Binder Edits Against a MaoC-like Domain

The starting design was a 92-residue minibinder directed at a MaoC-like domain-containing protein from Chloroflexota. All structures and binding effects described here were computed, and none was measured in an experiment.

Target sequence: MPAVIKNIRQDNINLYAKASGDFNPIHIDADYARKTPLGGTVAHGMLILACVSQMMTSAFGRDWLSGGKLNVRFRAPARPGDVITVSGSIRHIEKGDGHQMVDCDVLCSNQNDEPVITGDAKVKVGDNENRS

Starting binder: RYDGEIEIDFSDGDGVRVFVTLVDDDGEKLSLYFKIRKEDFSPSEPFEDLVEEALEEVRRKVKDKRLRERFERIVRELVYFFQKTLDGAELV

The binder's first strand lay alongside a target strand, making backbone hydrogen bonds to the target's Gly68, Leu70, Val72 and Phe74. Its second helix rested on a neighbouring patch that included the target's Tyr16, Asp22, Met46 and Leu49. Each variant was built on the current lead, meaning the best design so far, and compared with it.

Variant 1. Ile6→Leu + Tyr80→Ile changed a strand residue that touched the target's Met46 and Phe74 and a helix residue that covered its Tyr16, Ala19 and Ser20. The modelled interface deteriorated, and the starting design remained the current lead. No reliable bound arrangement emerged, so neither edit could be tied to a particular lost contact.

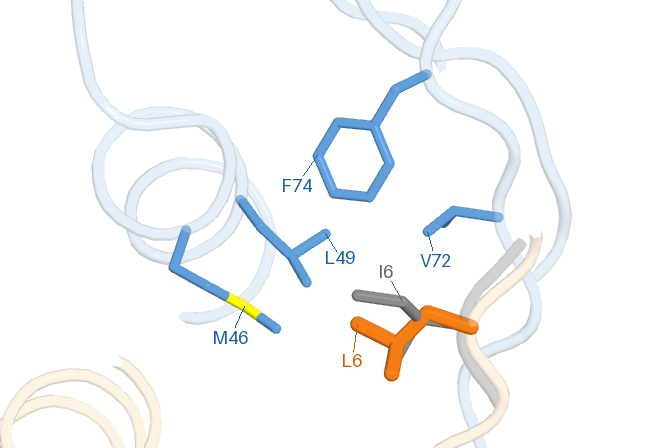
Ile6→Leu beside the target's Met46, Leu49, Val72 and Phe74, with the old side chain gray, the new one orange and target residues blue. Throughout, dashed lines are the polar contacts of just the one model drawn; some don't hold up in repeat predictions, and the text doesn't count them.

Variant 2. Before Glu7→Ser + Val92→Met, Glu7 only grazed the target's Leu70 and Asn71, while Val92 lay against its Leu15 and Tyr16. The predicted effect was positive, and both edits entered the current lead. Ser7 hydrogen-bonded to the target's Asn71. Met92 settled against the target's Lys6, Ile8, Asn12 and Leu47, adding a backbone hydrogen bond to Lys6. Either the short polar group or methionine's longer reach could have supplied the gain.

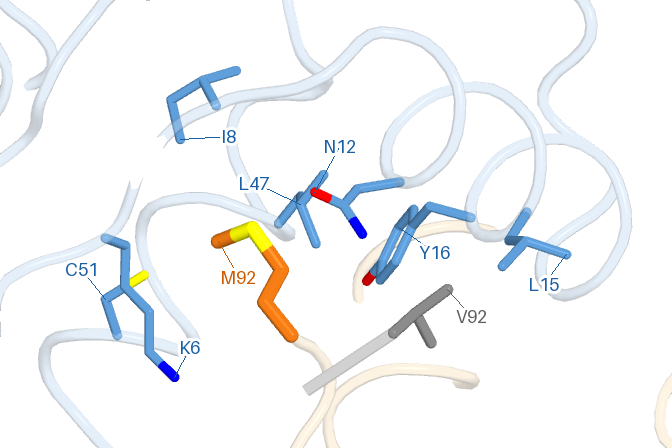
Val92→Met among the target's Lys6, Ile8, Asn12, Leu15, Tyr16 and Leu47.

Variant 3. Ile6→Val + Ala54→Val shortened the side chain facing the target's Met46 and Phe74 and enlarged one with no lasting target contact. This variant was predicted to bind better and became the current lead. Val6 kept Phe74 and the backbone bond to the target's Val72 but released Met46, while Val54 stayed off the interface. These contacts did not explain the improvement.

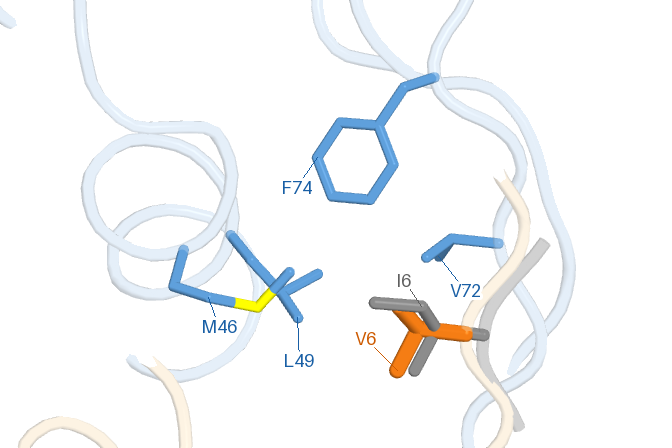
Ile6→Val near the target's Met46, Leu49, Val72 and Phe74.

Variant 4. In Asp3→Leu + Phe10→Tyr, the aspartate had scarcely reached the target's Phe74, and the phenylalanine had rested on its Trp64 and Gly68. The modelled interface improved, so both edits were carried forward. Leu3 packed against the target's Gly45, Met46 and Phe74, and Tyr10 added its Leu65. Leucine plausibly suited that nonpolar patch better than a charged group, although the credit could not be divided.

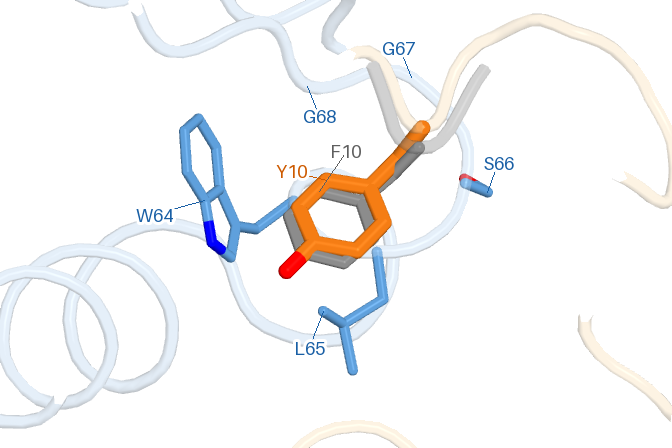
Phe10→Tyr beside the target's Trp64, Leu65 and Gly68.

Variant 5. Tyr10→Leu + Glu77→Asn replaced the ring lying on the target's Trp64, Leu65 and Gly68, along with a glutamate nestled among its Tyr16, Asp22, His44 and Met46. The predicted effect was strongly negative. Leu10 lost Trp64. Asn77 hydrogen-bonded to Tyr16 and Asp22 but gave up His44 and the glutamate's hydrogen bond to the Met46 backbone. Removing a negative charge beside Asp22 apparently could not offset the combined losses.

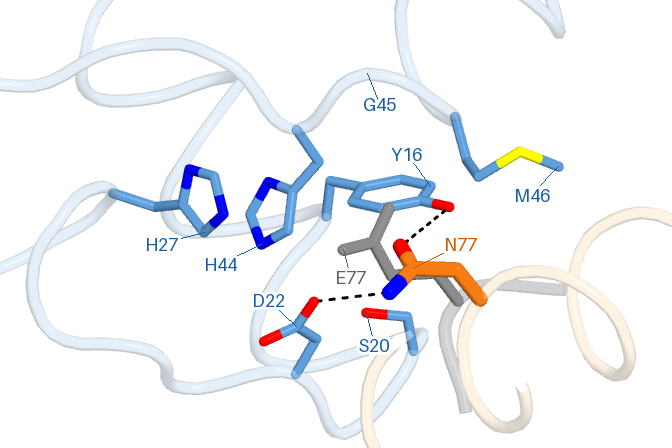
Glu77→Asn among the target's Tyr16, Asp22, His44 and Met46.

Variant 6. Ile8→Val + Phe47→Thr altered a strand residue paired with the target's Leu70 and a helix residue touching its Ser20. The variant was predicted to bind much worse. Val8 preserved the backbone pairing, but Thr47 made no steady contact. Both edits removed nonpolar bulk, which may have loosened the interface or the binder's own packing.

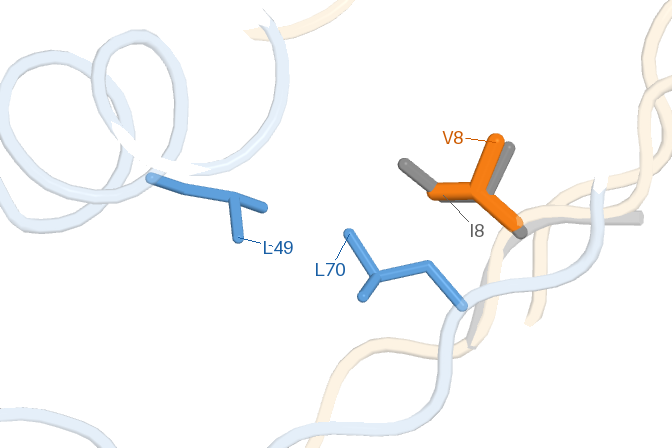
Ile8→Val near the target's Leu49 and Leu70.

Variant 7. Ser11→Thr + Glu77→Asn combined a change beside the target's Gly67 with the same replacement of the glutamate bonded to its Met46 backbone. The modelled interface deteriorated. Although Thr11 added contact with the target's Lys69, Asn77 again lacked that backbone bond and the contact with the target's His44. The repeated loss suggested that asparagine was a poor substitute here.

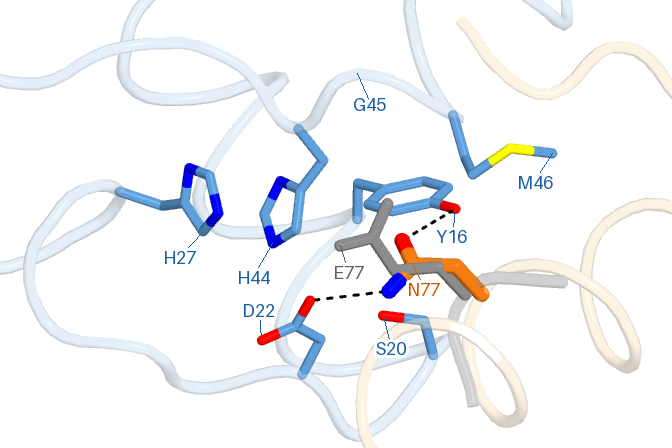
Glu77→Asn with the target's Tyr16, Asp22, His44 and Met46.

Variant 8. For Tyr10→Met + Arg73→Lys, the outgoing tyrosine touched the target's Trp64, Leu65 and Gly68, and the binder's arginine touched its Asp22 and Asn24. Predicted binding was worse. Lys73 kept the arginine's partners, but Met10 lost Leu65, and the binder's Lys38 lost a hydrogen bond to that residue's backbone. A flexible chain may have supported this region less well than tyrosine.

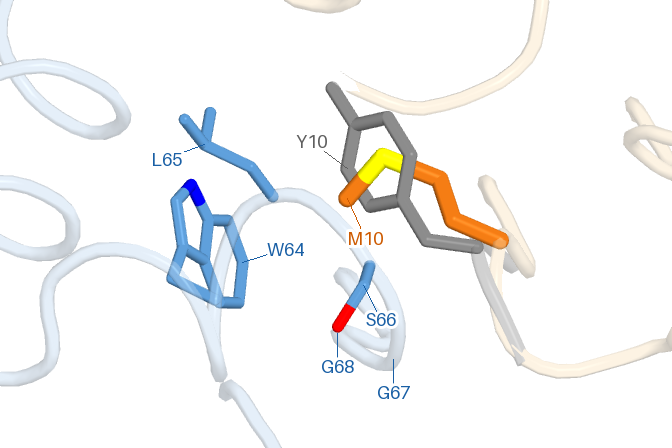
Tyr10→Met beside the target's Trp64, Leu65 and Gly68.

Variant 9. Phe47→Met + Tyr80→Arg removed rings that both touched the target's Ser20, with Tyr80 also covering its Tyr16 and Ala19. The predicted effect was negative. Met47 had no lasting contact, and Arg80 only brushed Ala19 and Ser20. Broad aromatic faces probably covered these small target side chains better than slender, mobile chains did.

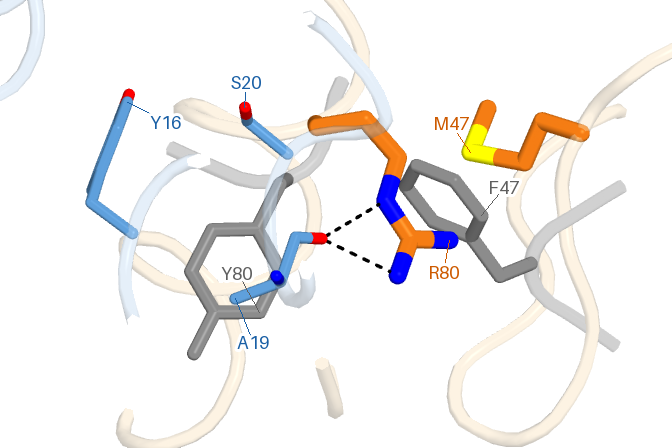
Phe47→Met and Tyr80→Arg near the target's Tyr16, Ala19 and Ser20.

Variant 10. Phe81→Gln + Thr85→His edited the second helix, where Phe81 packed against the target's Met46, Leu49, Ala50 and Ser53, and Thr85 against its Leu65. This pair was predicted to bind worse. Gln81 hydrogen-bonded to the target's Tyr16 and Met46 backbone, and His85 to the Leu65 backbone. However, the packing on Leu49, Ala50 and Ser53 disappeared, as did the bond from the binder's Glu77 to Met46. New hydrogen bonds seemed a poor exchange for burying a largely nonpolar surface.

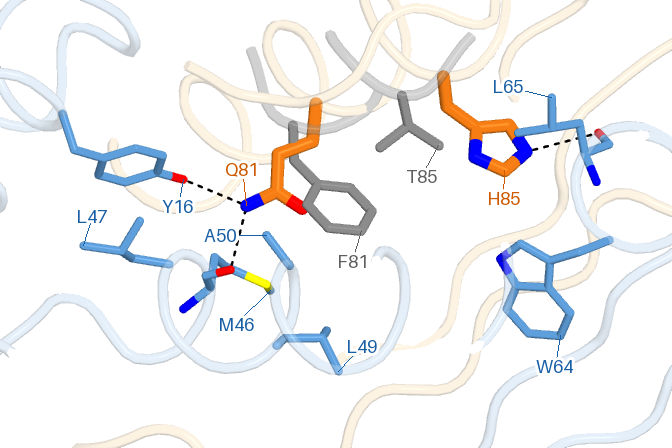
Phe81→Gln and Thr85→His with the target's Tyr16, Met46, Leu49, Ala50 and Leu65.

Variant 11. Ile8→Val + Glu77→Gln revisited the residue paired with the target's Leu70 and the glutamate set among its Tyr16, Asp22, His44 and Met46. The modelled interface deteriorated sharply. Val8 stayed paired, and Gln77 hydrogen-bonded to Asp22 but lost Tyr16 and the bond to the Met46 backbone. Glutamine matches glutamate in length, hinting that the carboxylate itself mattered. Val8, present in both this decline and variant 6, was also suspect.

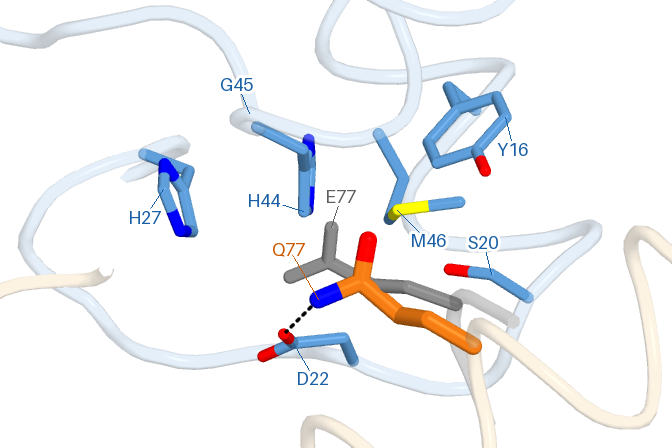
Glu77→Gln among the target's Tyr16, Asp22, His44 and Met46.

Variant 12. Tyr10→Gln + Ser11→Tyr changed adjacent loop residues, the first resting on the target's Trp64, Leu65 and Gly68, the second on its Gly67. The predicted effect was strongly negative, and the binder could not be placed with confidence. A ring one position along may have been unable to stand in for Tyr10, but there were no dependable contacts to confirm this.

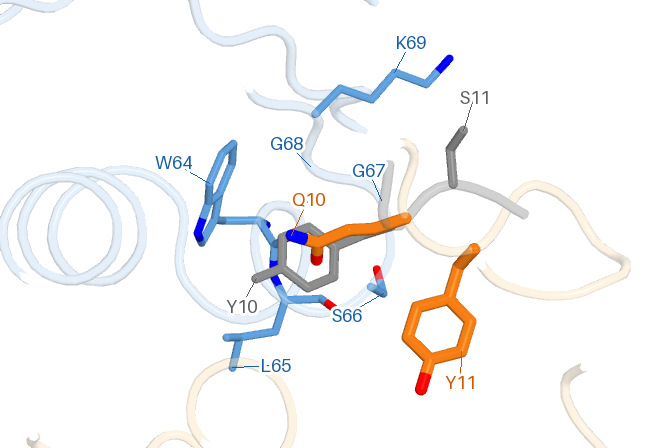
Tyr10→Gln and Ser11→Tyr along the target's Trp64 to Lys69.

Variant 13. Asp12→Lys + Leu67→Phe involved binder residues that had no steady target contact. The modelled interface improved, and this became the current lead. Phe67 stayed off the interface, while Lys12 sat near the target's Lys69, a like charge, so neither offered a direct explanation. Elsewhere, the binder's Arg1 and Leu3 gained backbone hydrogen bonds to the target's Arg75 and Phe74, respectively, and Tyr2 met the target's Arg73, although Leu3 left Gly45 and Met46. The benefit may have come indirectly, through longer strand pairing.

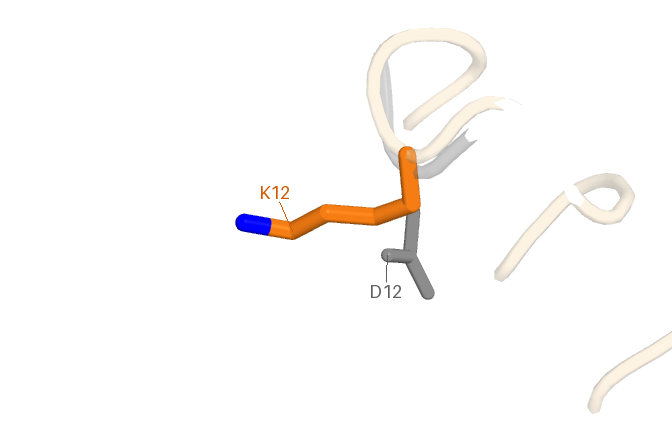
Asp12→Lys, with no target residue close enough to be drawn.

Variant 14. Tyr10→Phe + Thr85→Val took a hydroxyl from each of the residues concerned, both of which touched the target's Leu65. The variant was predicted to bind far worse. Phe10 retained the tyrosine's partners, but Val85 only skimmed the target, and the contacts recently gained by binder residues 1 to 3 vanished. Either hydroxyl may have mattered, though neither had shown a hydrogen bond to the target.

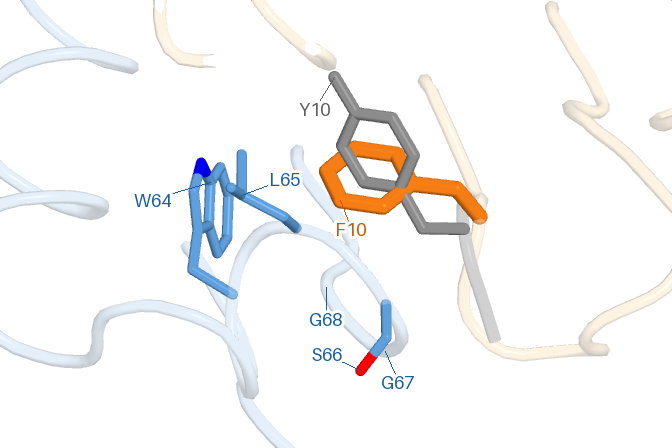
Tyr10→Phe beside the target's Trp64, Leu65 and Gly68.

Variant 15. In Gly4→Arg + Asp49→Arg, the glycine was backbone-paired with the target's Phe74, and the aspartate lay off the interface. The predicted effect was negative. Arg49 made no steady contact. Arg4 kept the pairing but brought positive charge close to the target's Arg73, and the same contacts at the start of the binder were lost. Repulsion or crowding could have unsettled that end of the strand.

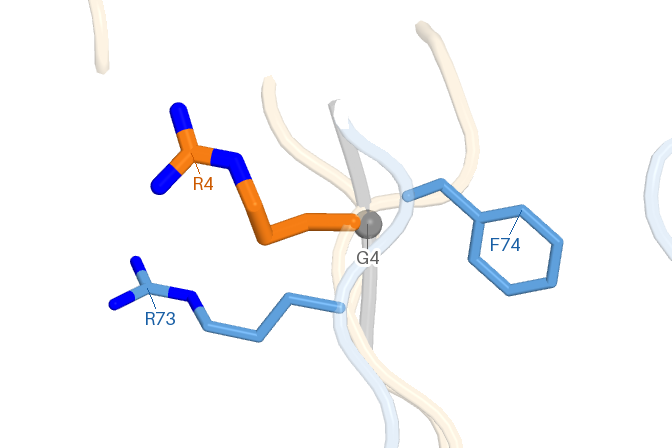
Gly4→Arg next to the target's Arg73 and Phe74.

Variant 16. Tyr10→Phe + Tyr80→Ala trimmed the tyrosines lying on the target's Trp64, Leu65 and Gly68 and on its Tyr16, Ala19 and Ser20. Predicted binding was much worse. Phe10 lost Leu65, Ala80 lost Ala19, and the start of the binder again loosened. Together with the earlier variants, this suggested that tyrosine suited both positions, although neither edit was tested alone.

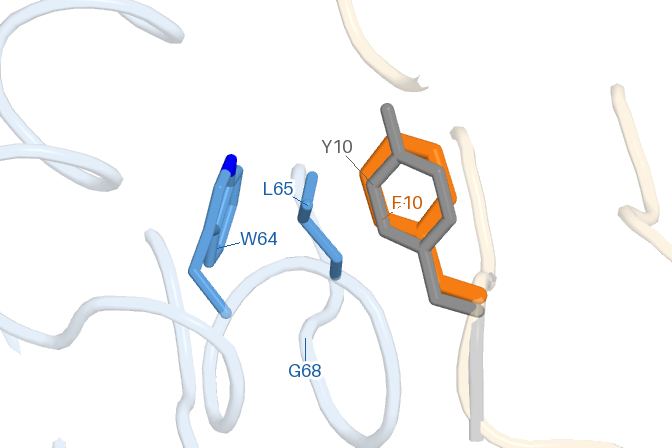
Tyr10→Phe near the target's Trp64, Leu65 and Gly68.

Variant 17. Gly4→Arg + Thr85→Val replaced the glycine paired with the target's Phe74 and the threonine touching its Leu65. The modelled interface deteriorated severely. Arg4 again approached the target's Arg73, and the start of the binder lost the same contacts, while Val85 kept Leu65. The steeper fall than in variant 15 hinted at an extra cost from Val85, which the contacts did not explain.

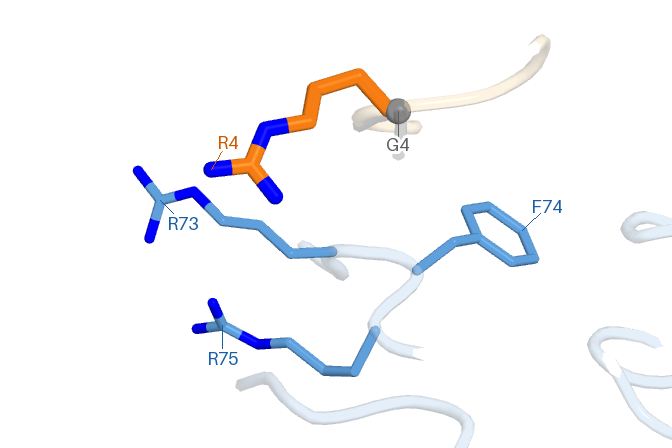
Gly4→Arg beside the target's Arg73, Phe74 and Arg75.

Variant 13 was the best design overall, with a confidently modelled interface and far better predicted binding than the start. It carried Asp3→Leu + Ile6→Val + Glu7→Ser + Phe10→Tyr + Asp12→Lys + Ala54→Val + Leu67→Phe + Val92→Met.

Final binder: RYLGEVSIDYSKGDGVRVFVTLVDDDGEKLSLYFKIRKEDFSPSEPFEDLVEEVLEEVRRKVKDKRFRERFERIVRELVYFFQKTLDGAELM

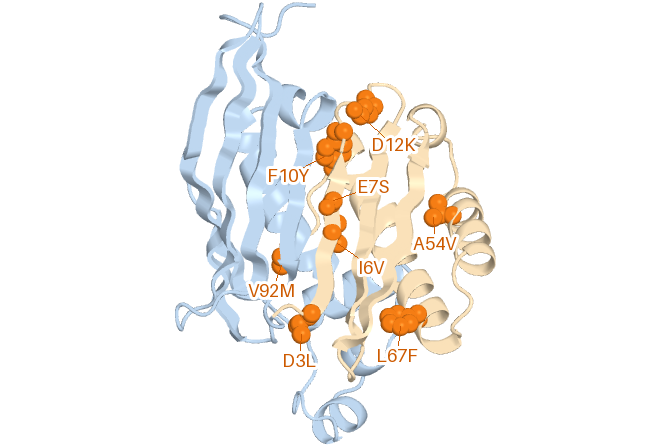
The whole final complex, with the target pale blue, the binder pale orange and side chains that differ from the start as orange spheres.

Because edits came in pairs, preferences at single positions remained inferences. The predictions favored a binder strand paired along the target from Gly68 to Arg75, with nonpolar Leu3 and Val6 by the target's Phe74, a small Gly4, a short polar Ser7 for its Asn71, and Ile8 against its Leu70. Tyr10 was the preferred residue beside the target's Trp64 and Leu65.

On the helices, they favored aromatic Phe47 and Tyr80 over the target's Ser20 region, Phe81 on its Leu49 and Ala50, and Thr85 by its Leu65. Glu77, bonded to the target's Met46 backbone, was preferred despite the nearby Asp22, and Met92 gave the tail nonpolar reach toward the target's Ile8 and Leu47. The predictions argued against positive charge at binder position 4, amides at 77, valine at 8 or 85, and trading the interface's aromatic rings for smaller or more flexible side chains.